# Minibinder mutations at the surface of a Methylophaga DksA C4-type domain-containing protein

Target, a DksA C4-type domain-containing protein from Methylophaga (possibly one domain of it): MKKSLESQIYLQCPLIFRNKNAGLHVNLMQFGFDCGEGWFEILENLFLNIEAYSRQLLEQGRSIDKLPSAAQVKEKWGTLCVYIDNTDEHIETLIQAAGGRSCVTCEICGNPGKIIIESYYRVRCGICRNL

Starting minibinder, 91 residues: RYREQAEIIHSRVQEVYAEHEDEYKAGNLSKEAKARLAEIRQILLDLADRYGVSSEIRALFANLSSQNFLRLSLILDVDDIERMLETLAQQ

The predicted pose of the binder on its target:
Amino acid sequence: MKKSLESQIYLQCPLIFRNKNAGLHVNLMQFGFDCGEGWFEILENLFLNIEAYSRQLLEQGRSIDKLPSAAQVKEKWGTLCVYIDNTDEHIETLIQAAGGRSCVTCEICGNPGKIIIESYYRVRCGICRNL
Amino acid sequence: RYREQAEIIHSRVQEVYAEHEDEYKAGNLSKEAKARLAEIRQILLDLADRYGVSSEIRALFANLSSQNFLRLSLILDVDDIERMLETLAQQ
Repeated sequence: MKKSLESQIYLQCPLIFRNKNAGLHVNLMQFGFDCGEGWFEILENLFLNIEAYSRQLLEQGRSIDKLPSAAQVKEKWGTLCVYIDNTDEHIETLIQAAGGRSCVTCEICGNPGKIIIESYYRVRCGICRNL
Repeated sequence: RYREQAEIIHSRVQEVYAEHEDEYKAGNLSKEAKARLAEIRQILLDLADRYGVSSEIRALFANLSSQNFLRLSLILDVDDIERMLETLAQQ
């Protein structure tokens, strides 16, 4: 995804992206959001919810190194995959909901779409399927 | 190029997780799980040598626990393994 779009999310979500520059032995966030721009709003909503949750955990006394931390964001098999270190059942529920929305959202433009199975999985609207 | 070795690494990581999931989730991997992960690390080093980056992988993972090695390896698909090695080779 474009660095400018990724930076909009990083700026809004400093807790969950605090380790994005920590190196490949820590996480894969140096690869950015390895998916199309059509999923930007899905990712923004997901990470804003996880960031707000992380602030609640911090206020309840959770140490900063035990807060949720982004490990990787990618498309895999036509689905949005998000990996979070220090995850829990609440965060995984949010991720599953975002993954479910990605399956019906064109990865290129963000309009309603469906999974297309040719040589590989992808999600495209009727206009973007020929790209 | 060396996609078959990356596929073996990915597959064996998934097998260790499937057979030792409760140990992993408890943060208390058995000696058996640790030994299997050490074998996978060696396959990764052999693959890294084909990219000319085995010393970089050793340095990067020198102090990485079996628990953290499994955590990172679980999120790596085959393309991610290749991309990591290519990235190190470009440095």

The target site comprises a loop (Leu24 to Asn27), helical residues Leu28, Gln30 and Phe31, loop residue Asp34, and strands bearing Ala71, Gln72, Lys74, Lys76, Tyr83 and Asp85. Every structure and binding effect described here is predicted by computation rather than measured. All mutations are in the binder, and each variant is compared with the parent sequence, the best design up to that point.

## Helices 4 and 5 and the connecting loop

The first variant combines Leu72→Ala and Leu76→Gln. In the parent sequence, Leu72 rests against target His25 and Val26, and Leu76 against target Leu28. The modelled interaction gets much weaker, and no reliable binding position emerges. Both mutations probably cost hydrophobic contact, but their effects cannot be separated here.

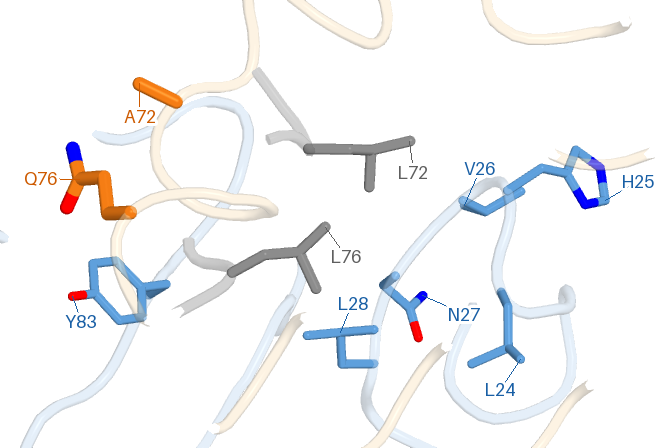
Leu72→Ala and Leu76→Gln overlaid on the parent pose near target His25, Val26 and Leu28, with old side chains gray, new ones orange and target residues blue. Dashes in these pictures mark polar contacts in a single prediction; a bond that most other predictions lack is treated as absent in the text.

Arg83→Gly removes a side chain that lies against target Phe31 and forms a salt bridge with target Asp34. The result is a far weaker modelled interaction with no dependable pose. Glycine can supply neither contact, and its flexibility may also loosen helix 5.

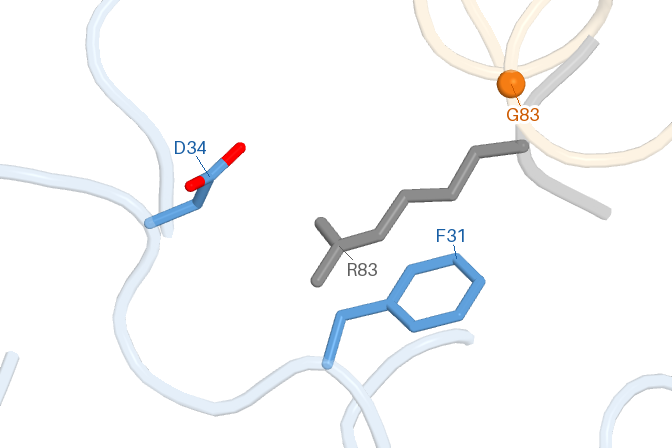
Arg83→Gly overlaid on the parent pose beside target Phe31 and Asp34.

Asp77→Trp replaces a loop residue that pairs with the positive charge of target Lys74. The modelled interaction gets stronger, and this variant becomes the parent sequence. Trp77 lies against target Lys76, while binder Phe61, Met84 and Thr87 gain contact with target Leu24. The added packing appears to outweigh the lost salt bridge.

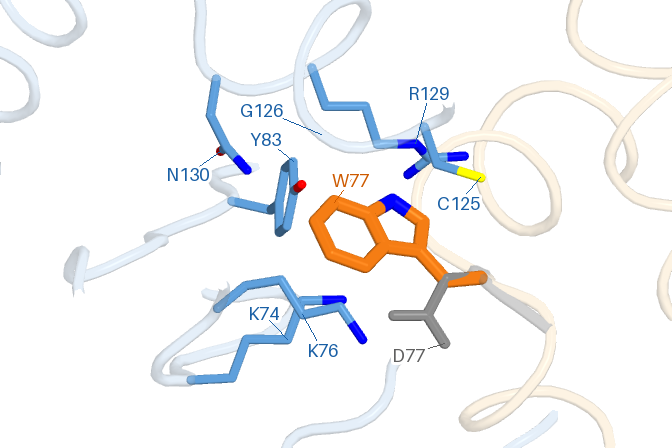
Asp77→Trp with target Lys74, Lys76 and Tyr83.

## Helix 1 and the central contacts

Gln5→Gly alters a helix 1 residue that has no lasting contact with the target. The modelled interaction weakens. Gly5 also stays clear of the target, but binder Phe61 loses its contact with target Leu24. Any effect is presumably indirect, perhaps through a less stable helix.

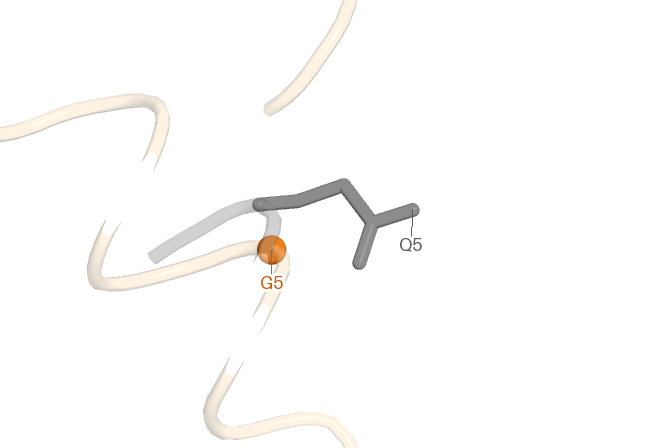
Gln5→Gly, with no target residue near enough to draw.

The next variant carries Arg71→Gly, Leu76→Gln and Thr87→Ser. Arg71 hydrogen-bonds to the backbone of target Val26 and both packs and forms a salt bridge with target Asp85. Leu76 touches target Leu28, and Thr87 touches target Leu24 and Phe31. Together the mutations make the modelled interaction much weaker, leaving the binder's placement uncertain. Each plausibly sacrifices contact, so none can be singled out.

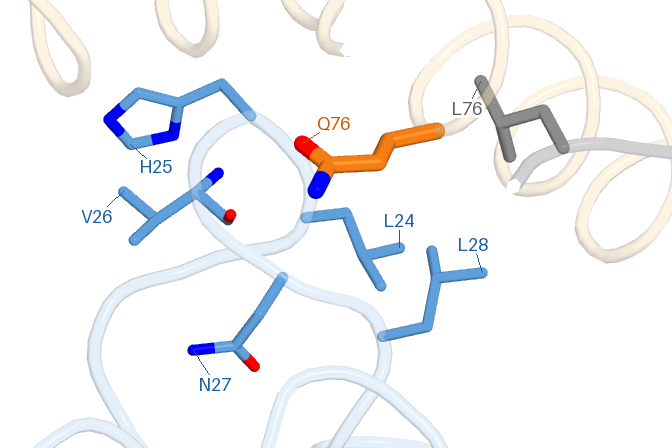
Leu76→Gln from the triple variant, overlaid on the parent pose near target Leu24 through Leu28.

Leu76→Gln alone changes the loop residue that sits against target Leu28. The modelled interaction again weakens sharply, without a trustworthy pose. This mutation is therefore damaging by itself, probably because a polar amide is a poor partner for leucine.

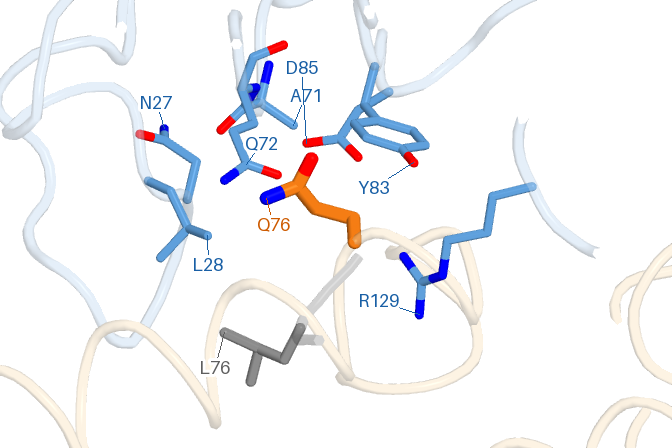
Leu76→Gln overlaid on the parent pose near target Leu28, Ala71 and Tyr83.

Ser73→Ala is paired with Trp77→Asp. Ser73 makes no consistent target contact, whereas Trp77 leans on target Lys76. This pair gives a weaker modelled interaction. Asp77 recovers its salt bridge with target Lys74, Ala73 makes no steady contact, and binder Phe61, Met84 and Thr87 all lose target Leu24. Because this undoes the gains that came with tryptophan, the reversion is the likelier cause.

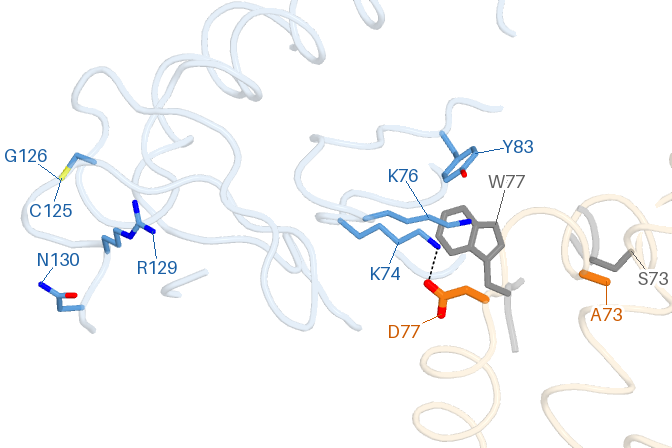
Trp77→Asp and Ser73→Ala with target Lys74, Lys76 and Tyr83.

Ser73→Asp and Ile75→Val both fall in helix 4. Ser73 has no regular partner, while Ile75 nestles among target Leu28, Ala71 and Tyr83. The modelled interaction becomes far weaker, and the complex cannot be positioned with confidence. Valine may underfill this hydrophobic patch, although the new charge at position 73 could also be responsible.

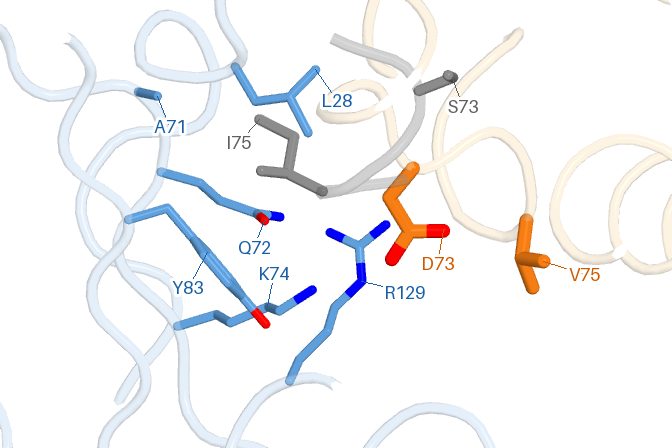
Ile75→Val and Ser73→Asp overlaid on the parent pose near target Leu28, Ala71 and Tyr83.

Arg71→Tyr puts an aromatic ring in place of the side chain linking the target's Val26 backbone and Asp85. A much weaker modelled interaction follows, with no well-defined arrangement. Tyrosine is neutral, so loss of the salt bridge is a likely contributor.

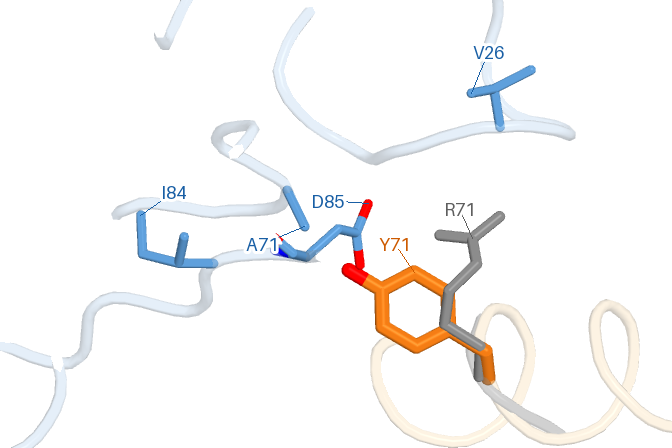
Arg71→Tyr overlaid on the parent pose near target Val26 and Asp85.

Ile75→Lys introduces a charge where the binder meets target Leu28, Ala71 and Tyr83. The modelled interaction is far weaker, and no credible pose is found. Burying an amino group against this largely nonpolar surface is probably costly.

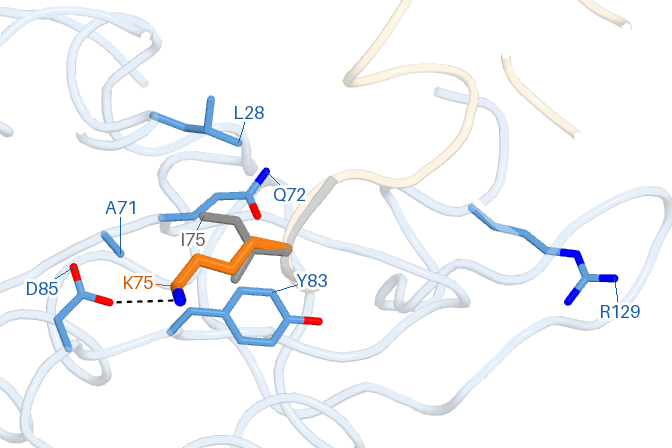
Ile75→Lys with target Leu28, Ala71 and Tyr83.

## Helix 3 and the surrounding interface

Leu60→Lys, Leu76→Met and Trp77→Asp are made together. The old residues touch target His25, Leu28 and Lys76, respectively. The modelled interaction strengthens, and all three mutations pass into the new parent sequence. Lys60 keeps the contact with target His25, Met76 keeps that with target Leu28, and Asp77 pairs with target Lys74. Methionine, unlike glutamine, preserves the hydrophobic character of position 76, which may explain its acceptance. No mutation can take individual credit, but tryptophan at position 77 is evidently dispensable in this combination.

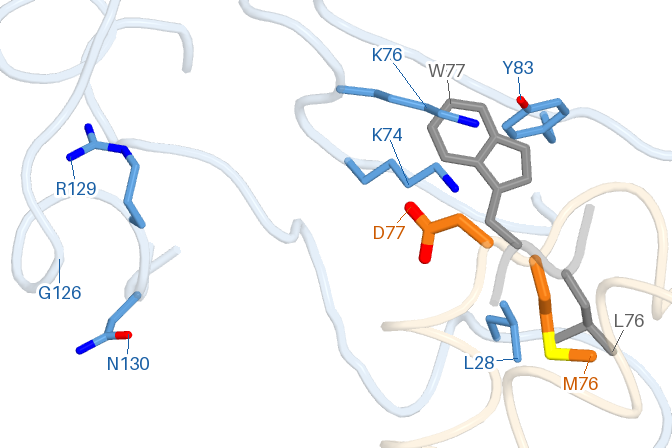
Trp77→Asp and Leu76→Met with target Leu28, Lys74 and Lys76.

Arg83→His revisits the residue touching target Phe31 and Asp34. The modelled interaction is essentially unchanged, and the parent sequence is retained. His83 still lies against target Phe31 but forms no salt bridge. Set beside the glycine variant, this suggests that packing or helix support matters more here than charge.

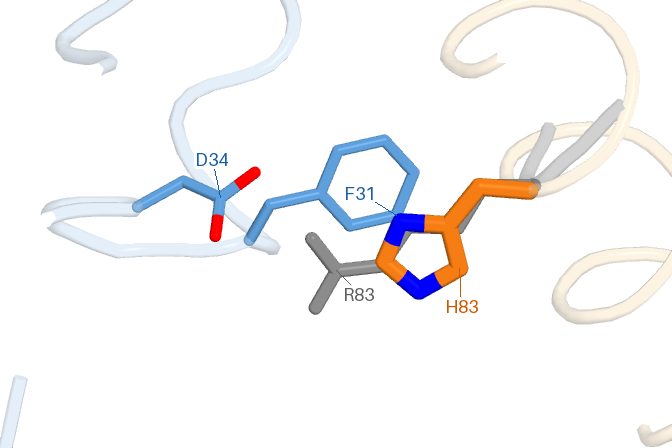
Arg83→His with target Phe31 and Asp34.

Lys60→Pro accompanies Ser73→Ala. Lys60 touches target His25, and Ser73 has no persistent contact. With both mutations the modelled interaction gets stronger, so both enter the parent sequence. Pro60 still meets target His25, and Ala73 gains no partner, leaving the improvement unexplained by contacts. Proline's rigidity or alanine's preference for helices might contribute.

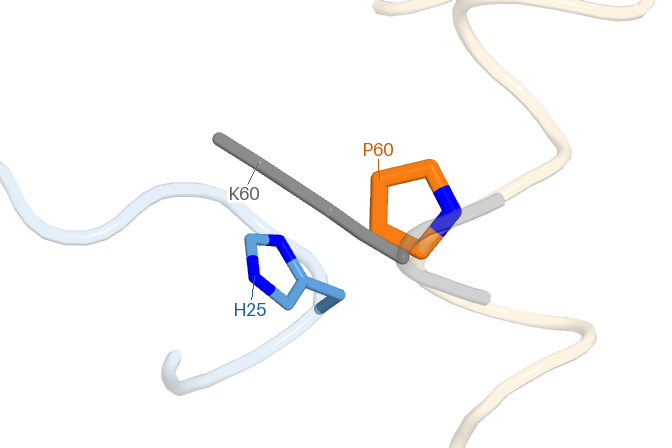
Lys60→Pro beside target His25.

Arg71→Tyr is introduced into this updated parent sequence, where arginine still engages target Val26 and Asp85. Once more the modelled interaction is much weaker. Tyr71 packs and hydrogen-bonds with target Asp85, but the salt bridge and the backbone bond to target Val26 disappear. Elsewhere, binder Ile75, Asp80 and Thr87 lose contact with target Ala71, Leu28 and Phe31, respectively, and Asp80 approaches the like charge of target Asp34. Arginine thus appears to help seat the whole interface.

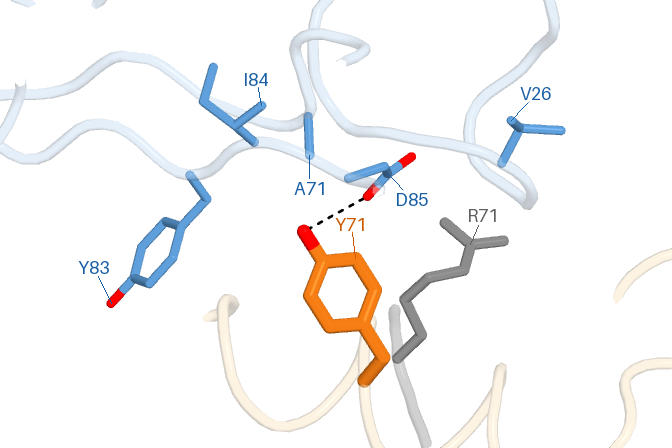
Arg71→Tyr with target Val26, Ala71, Tyr83 and Asp85.

Another variant combines Arg71→Gln, Leu72→Ala and Asp80→Glu. Arg71 engages target Val26 and Asp85, and Leu72 touches target His25. Asp80 lies against target Leu28, hydrogen-bonds to target Gln72 and forms a salt bridge with target Lys74. The modelled interaction weakens greatly, and the binder's position is unresolved. Losing arginine fits the tyrosine results, though the smaller alanine and longer glutamate may add to the effect.

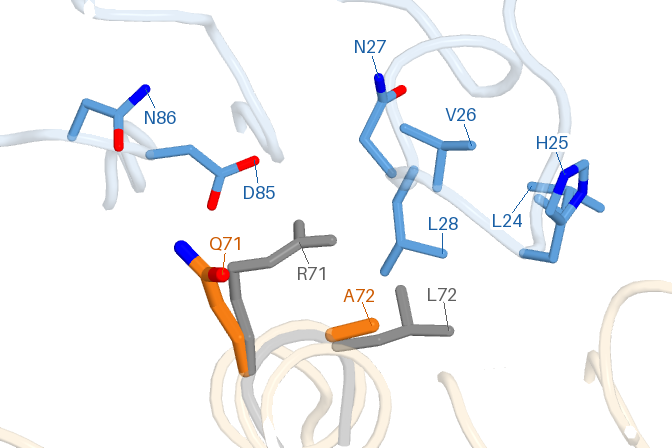
Arg71→Gln and Leu72→Ala overlaid on the parent pose near target His25, Val26 and Asp85.

Pro60→Leu and Met84→Ile change residues that touch target His25 and Leu24, respectively. The modelled interaction gets weaker. Leu60 reaches both of those residues, but Ile84 contacts target Phe31 instead, and binder Phe61, Thr87 and Leu88 all lose target Leu24. Reduced packing around that leucine is a plausible cause, although neither mutation is isolated.

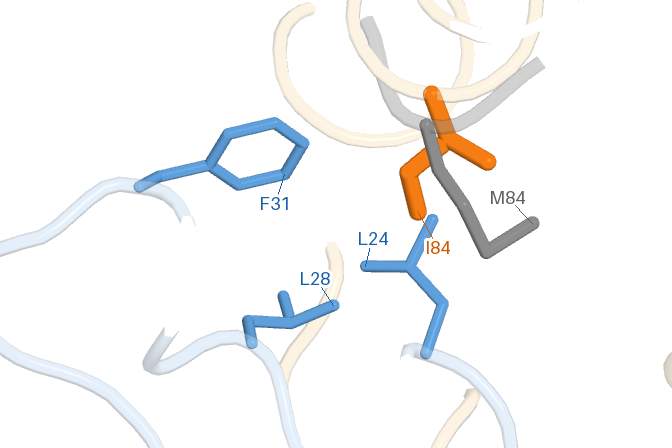
Met84→Ile with target Leu24, Leu28 and Phe31.

## The assembled interface

The best design overall differs from the start by Leu60→Pro, Ser73→Ala and Leu76→Met. Its modelled interaction is far stronger, and its interface is predicted with confidence.

Final sequence: RYREQAEIIHSRVQEVYAEHEDEYKAGNLSKEAKARLAEIRQILLDLADRYGVSSEIRAPFANLSSQNFLRLALIMDVDDIERMLETLAQQ

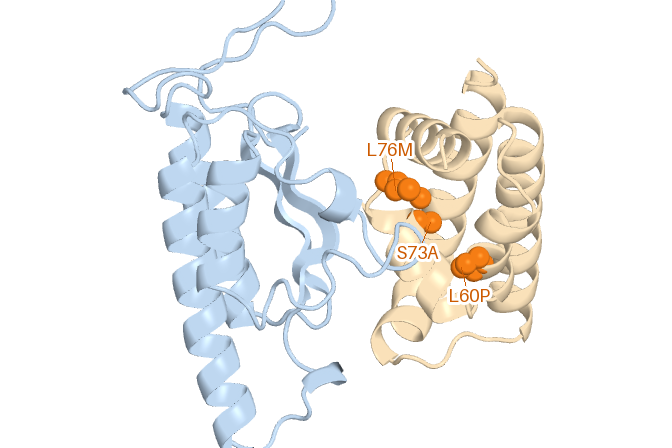
The final complex, with the target pale blue, the binder pale orange and side chains that differ from the start as orange spheres.

The predictions favor arginine at binder position 71, spanning the target's Val26 backbone and Asp85, together with hydrophobic side chains around target Leu28: isoleucine at 75 and methionine or leucine at 76. Position 83 suits a side chain that covers target Phe31, with arginine and histidine performing similarly. Position 77 accommodates either aspartate facing target Lys74 or tryptophan against target Lys76, depending on the surrounding sequence.

In the best model, binder Phe61, Met84, Thr87 and Leu88 gather around target Leu24, binder Pro60 and Leu72 meet target His25, and binder Asp80 engages target Gln72 and Lys74. These contacts look worth preserving, though none is tested by a single mutation. The predictions disfavor tyrosine at 71, lysine at 75, glutamine at 76, and glycine at helical positions 5 and 83.